User: What is the starting design, and how does it sit on its target, single-stranded DNA-binding protein from Pseudomonadota?

Target: MQKNVFIGNLARAVAVTGTGDRAVARFTLIANEYAGKDKETGKTRERSVAIQFTAFRSKAEAIAKNAMRGDQLIVDYRVENNEYEKAGEIVYGYNFILEDFVFGAPGKEKREQFSRAG

Starting nanobody: EVQLVESGGGQVETGGSLRLSCQASGSISSQRVFAWFRQRPGKEREFVATIIIKSGATTYGSSVKGRFTISRDNAKSTVYLQMNSLKPEDTAVYYCYAGRGFSRSWGQGTQVTVSS

Predicted structure:
């Protein structure tokens, strides 16, 4: 039904709420994509795409424990509807639910950590 | 831990094509993700393409989208990168990557050189 993959860099450190089966973490990945060239400078323009993902249970704990700001993650996810009422109006939104993840290239901060740790 | 061996690199002229292969030591279904990364001269390793093994979902770096295609052959335990319309800026060492949770496995790399 859905075939979803996103690759991006972690925008900030991840906090988890709850533990075990009740653990939840929300985290934002940022991808920079080619958006043509600037007419005046000839330099490449980029457009950022940011998606907030929701992780549950062991995956929430794993990301919060092991991922650092700037780390690249490759995520498998599903999209779910998220409809709610705000100020008397129905808001039609989406949740991006993490199915699985792996690390891609380490970010600068983690590369420095690996160098010191050996 | 899976071992990865790349092949298919070499020298090609601008506009040409190459197909890289990545042979895995075990079933590729034991991994969650396969990907290709590259390291261009003087640059950090950068993302090129990935495939989610379970779903077959793929995505690409913006500089290669429409020109490169990642694929797999489960029976041969092999992941491929078809590179078409090659440009000098595609010159790099290309690395196969396999990921599962915190486990990351990298191949030794294969050189691709695109001449003008």
């Amino acid at each position: 039904m859905q075939k979803n993959v996103f690759i991006g860099n972690l925008a900030r450190a991840v906090a988890v709420t709850g533990t075990g089966d009740r653990a939840v973490a929300r985290f934002t990945l940022i991808a920079n994509e080619y958006a043509g060239k600037d007419k005046e400078t000839g330099k490449t323009r980029e457009r950022s795409v940011a998606i907030q993902f929701t992780a549950f249970r062991s995956k929430a704990e794993a990301i919060a424990k092991n991922a650092m700001r700037g780390d690249q993650l490759i995520v498998d996810y599903r999209v779910e509807n998220n409809e709610y009422e705000k100020a008397g109006e129905i808001v039609y939104g989406y949740n991006f639910i993490l199915e699985d993840f792996v690390f891609g290239a380490p970010g600068k901060e983690k590369r420095e950590q690996f160098s010191r740790a050996g | 831990e899976v071992q990865l061996v790349e092949s298919g690199g070499g020298q090609v002229e601008t506009g040409g094509s190459l197909r890289l292969s990545c042979q895995a030591s075990g079933s590729i279904s034991s991994q969650r993700v396969f990907a290709w990364f590259r390291q261009r001269p003087g640059k950090e390793r950068e993302f090129v393409a990935t495939i989610i093994i379970k779903s077959g979902a793929t995505t690409y770096g913006s500089s290669v989208k429409g020109r490169f295609t990642i694929s797999r052959d489960n029976a041969k335990s092999t992941v491929y990168l078809q590179m078409n319309s090659l440009k000098p800026e595609d010159t790099a060492v290309y690395y196969c990557y396999a990921g599962r949770g915190f486990s990351r496995s990298w191949g030794q790399g294969t050189q691709v050189t695109v001449s003008s």

Expert: It lies across the target's strands. Binder CDR3 meets target F101 through G104, CDR2 covers target V5, I74 and D76, and CDR1 reaches target D100. All structures and binding effects here are computed, not measured. Numbering is sequential along each chain rather than by an antibody scheme, and swaps are always in the binder.

User: What does R32Q+F102I do?

Expert: Predicted binding is stronger, making this variant the incumbent. Binder Q32 trades a salt bridge to target D100 for a hydrogen bond. The smaller binder I102 lets go of target A62 but keeps N66, F101 and F103. Either swap could explain the gain.

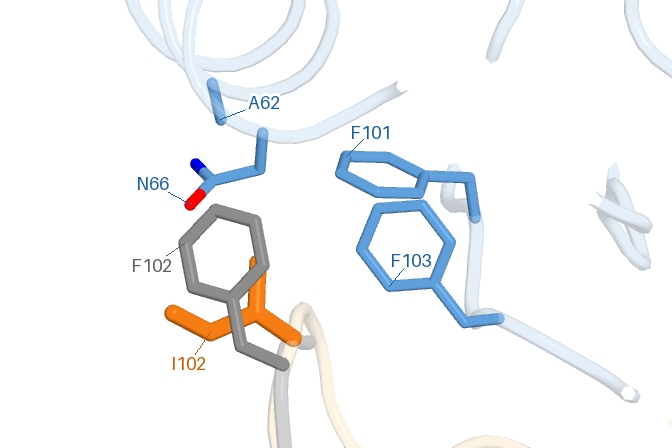
F102I beside target A62, N66, F101 and F103, with the old side chain gray, the new one orange and target residues blue. In every panel, a dashed line is a polar contact in that particular model; only those that persist from model to model count as bonds in the text.

User: And Q32Y+I102F on top of that?

Expert: Predicted affinity falls sharply, and no reliable pose emerges. The starting design accommodated F102, so suspicion rests on the bulky tyrosine replacing glutamine's hydrogen bond to target D100.

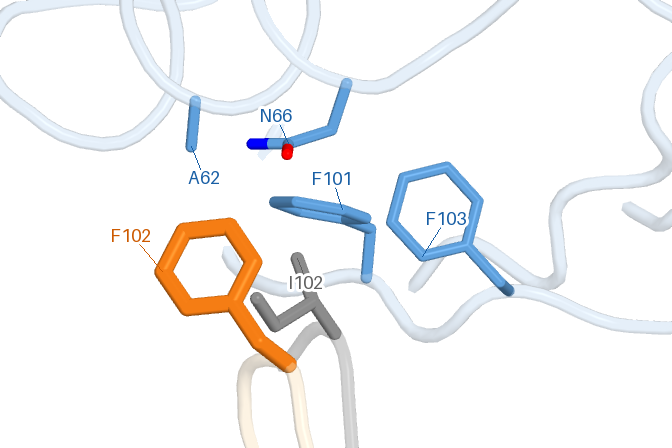
I102F near target A62, N66, F101 and F103.

User: What about I52L+G99K?

Expert: It comes out far behind in the prediction. The nanobody docks differently: residue 52 leaves target V5 and D76 for G104 and A105. Binder G99 only grazed target V102, whereas the lysine lies against target I74 and pairs with D76, a charge match that may favor the displaced pose.

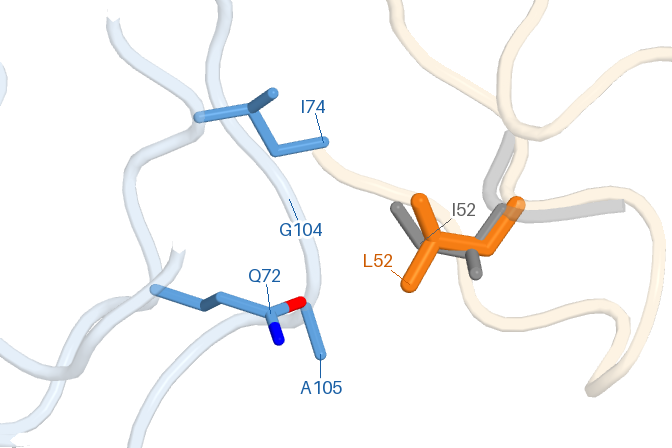
I52L with target Q72, I74, G104 and A105, the old binder overlaid on the new pose.

User: How does A57T+T58E fare?

Expert: Predicted binding is much weaker. Binder T57 keeps target V5 but loses K3, and E58 finds no lasting partner. Packing on target D100, I74 and D76 also goes, suggesting that the interface shifts.

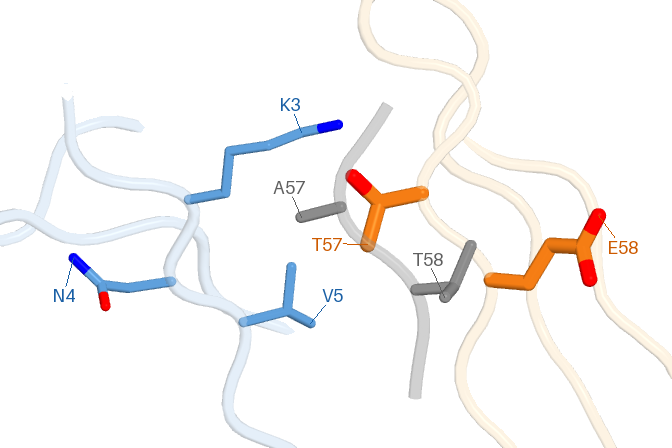
A57T and T58E beside target K3, N4 and V5.

User: What happens with G99Y+G101N?

Expert: The pair is expected to reduce affinity greatly, leaving no credible pose. Both glycines skim the target strand around V102, where larger residues may not fit.

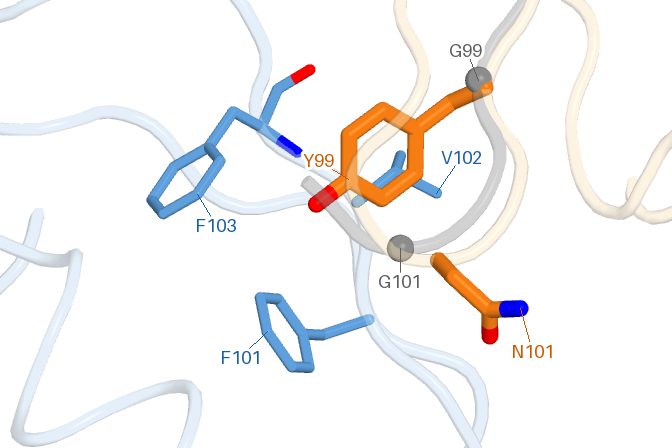
G99Y and G101N overlaid on the earlier pose, with target F101, V102 and F103.

User: And T58D+G99E?

Expert: Predicted affinity falls steeply, again without a dependable pose. The old residues only brushed target V5 and V102, and charged carboxylates probably suit those nonpolar neighbors poorly.

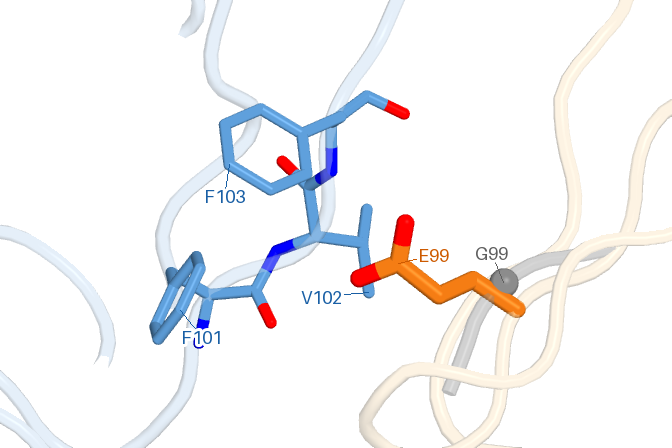
G99E superimposed on the earlier pose, near target F101, V102 and F103.

User: What comes of I52K+A57S?

Expert: This is predicted to weaken binding considerably. Binder K52 forms a salt bridge with target D76 but abandons V5, while S57 only grazes target K3. Binder V33 and T50 both lose target I74. The charge pair apparently cannot replace the nonpolar packing.

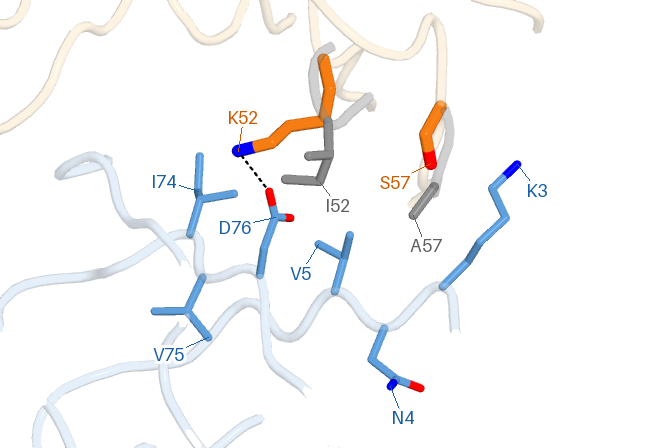
I52K and A57S with target K3, N4, V5, I74, V75 and D76.

User: How about V33A+Y97F?

Expert: It comes out ahead in the prediction and becomes the incumbent. Binder A33 largely withdraws from target I74 and V102. Binder F97, lacking the hydroxyl, gives up a hydrogen bond to target F103's backbone but rests against G104 as well as V102. Binder G101 gains a backbone hydrogen bond with target F103, so the two swaps may let CDR3 settle closer.

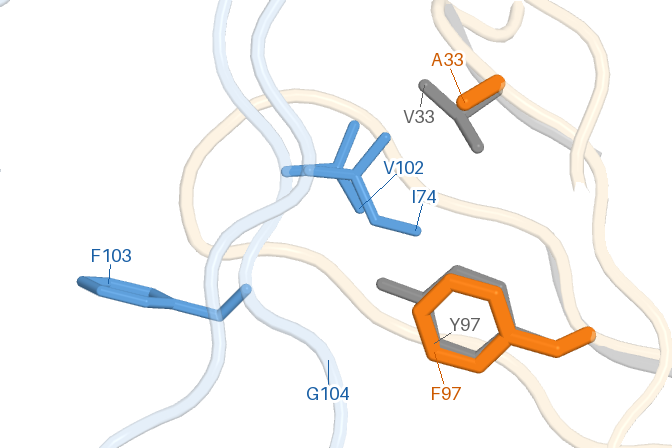
Y97F and V33A beside target I74, V102, F103 and G104.

User: What does S55P+G99A give?

Expert: Much weaker predicted binding, with no trustworthy pose. The old residues made only glancing contact with target K3 and V102. Both swaps restrict the backbone, so loop shape may be the problem.

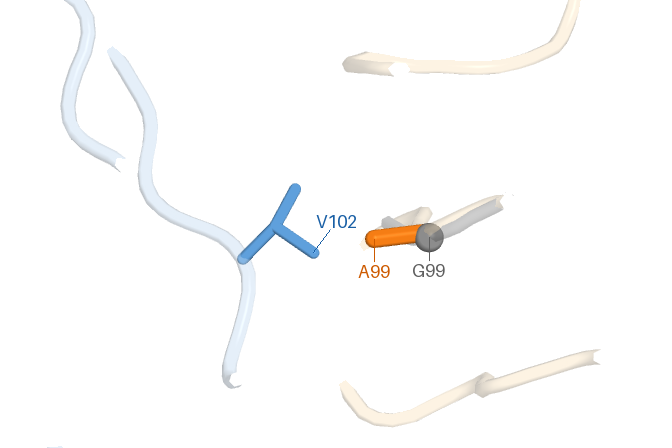
G99A placed on the earlier pose, next to target V102.

User: And T50S+F97W?

Expert: Predicted affinity drops heavily, and the placement is uncertain. Serine lacks the methyl that may help binder T50 pack against target I74, while tryptophan could crowd target V102 and G104, where phenylalanine fitted.

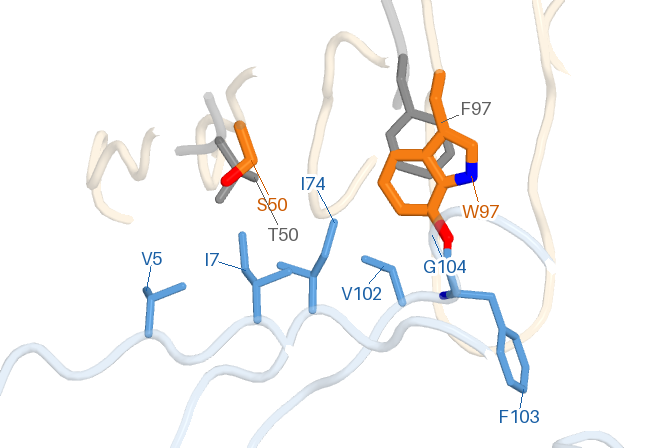
F97W and T50S overlaid on the earlier pose, with target V5, I7, I74, V102, F103 and G104.

User: Where does I52G+R100K land?

Expert: Far behind in the prediction. Glycine loses target V5 and hardly reaches D76. Binder Q32 redirects its hydrogen bond from target D100 to D76. Binder K100 grazes target F101 and V102 just as arginine did, so the missing side chain at 52 is the likelier cause.

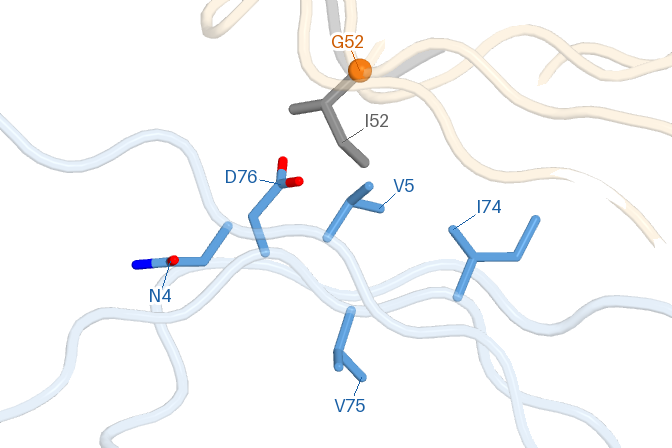
I52G near target N4, V5, I74, V75 and D76.

User: What about I52L+A57W?

Expert: It is expected to reduce affinity substantially. Binder W57 keeps target K3 but loses V5, and L52 moves from target D76 to I74. Binder Q32 and T50 lose target D100 and I74, respectively. The large ring may push CDR2 out of position.

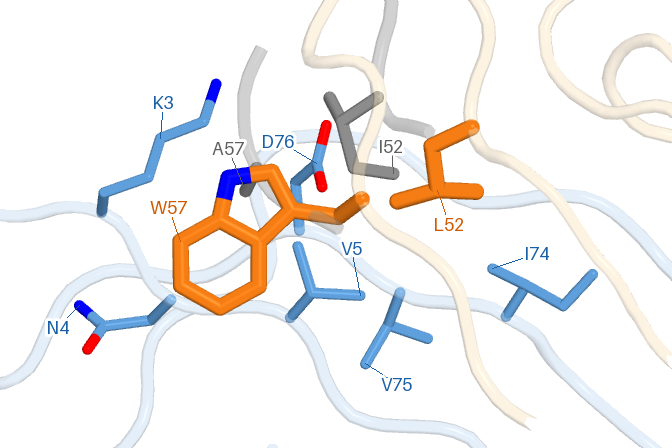
I52L and A57W beside target K3, N4, V5, I74, V75 and D76.

User: And I52L+R104N?

Expert: Predicted affinity rises, giving a new incumbent. Leucine here keeps isoleucine's contacts with target V5 and D76, suggesting that its partner swaps caused the earlier losses. Binder R104 lay against target F103 and hydrogen-bonded to G104's backbone; asparagine bonds to F103's backbone instead. The gain comes despite binder K54 losing a salt bridge to target D100, and neither swap can be credited alone.

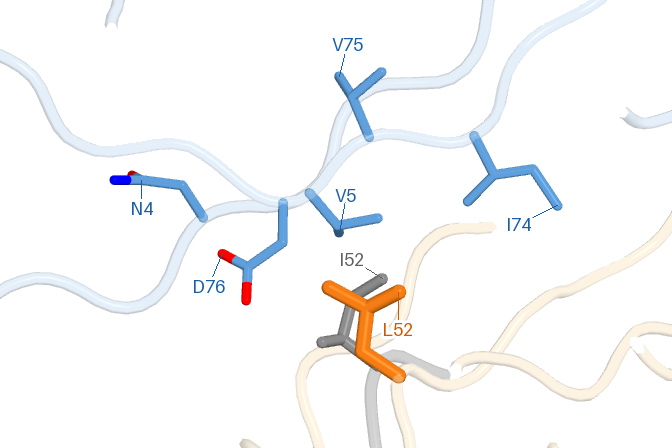
I52L with target N4, V5, I74, V75 and D76.

User: How does F97A+N104G compare?

Expert: Predicted binding is far weaker, with no convincing pose. The swaps remove the ring covering target V102 and G104 and the amide at target F103, probably loosening CDR3's hold.

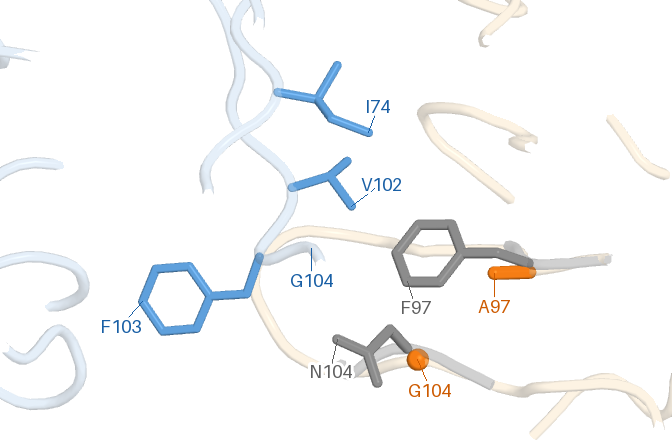
F97A and N104G superimposed on the earlier pose, with target I74, V102, F103 and G104.

User: What does A57D+G99V do?

Expert: It is predicted to weaken binding severely, and no pose is reliable. Aspartate brings charge where alanine touched target K3 and the nonpolar V5, while branched valine may crowd the approach to target V102.

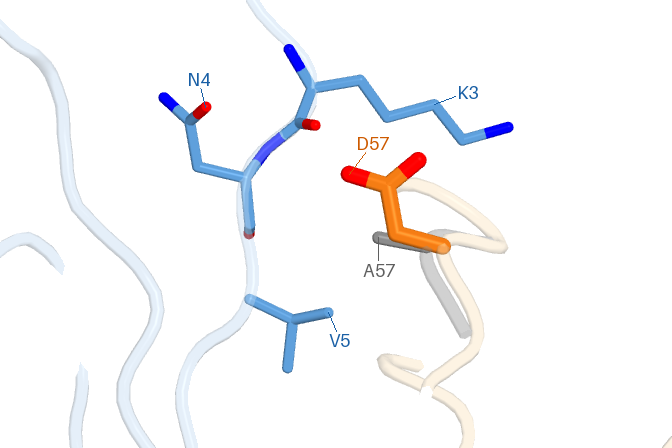
A57D overlaid on the earlier pose, near target K3, N4 and V5.

User: And L52Q+G101S?

Expert: This variant comes out far behind in the prediction. Binder Q52 still contacts target V5 and D76, and S101 keeps glycine's backbone bonds to target F101 and F103, so local contacts explain little. Elsewhere, binder Q32 loses its hydrogen bond to target D100, and T50 loses target I74.

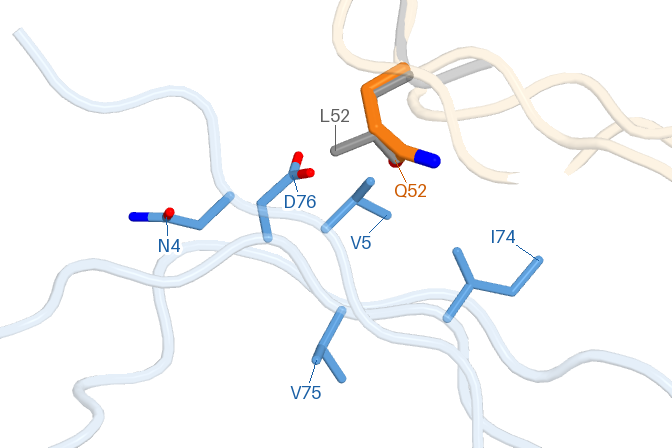
L52Q beside target N4, V5, I74, V75 and D76.

User: Which design is best overall?

Expert: The incumbent, carrying R32Q+V33A+I52L+Y97F+F102I+R104N. Its predicted binding is much stronger than the starting design's, and its interface is modelled with confidence.

Final sequence: EVQLVESGGGQVETGGSLRLSCQASGSISSQQAFAWFRQRPGKEREFVATILIKSGATTYGSSVKGRFTISRDNAKSTVYLQMNSLKPEDTAVYYCFAGRGISNSWGQGTQVTVSS

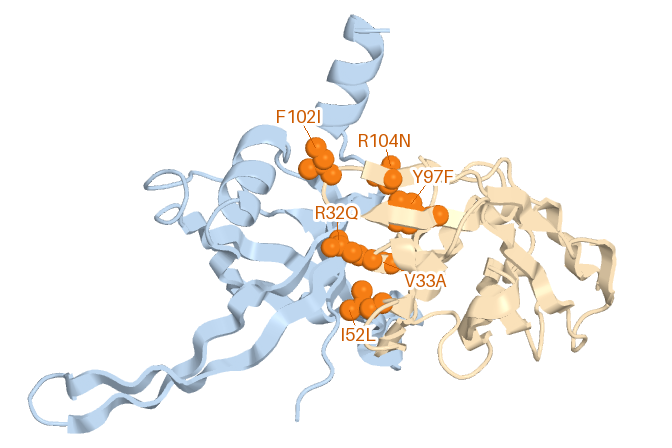
The final complex, target pale blue and binder pale orange, with side chains that differ from the start as orange spheres.

User: What does this target want from a binder?

Expert: The predictions favor a close fit along target F101 through G104. Binder G101 pairs with that backbone, F97 lays a ring over target V102 and G104, I102 packs against target N66, F101 and F103, and N104 supplies a short hydrogen-bonding side chain.

They also favor leucine or isoleucine at binder 52 against target V5 and D76, a small alanine at 57 by target K3 and V5, threonine at 50 against target I74, and glutamine at 32 for target D100. In the framework, which stays unchanged, binder F37 and F47 touch target Q72 and I7, and E44 pairs with target R111.

They disfavor replacing binder G99 or A57, putting a polar residue or glycine at 52, and using tryptophan or alanine at 97. Every swap comes paired with another, so these individual preferences remain inferences.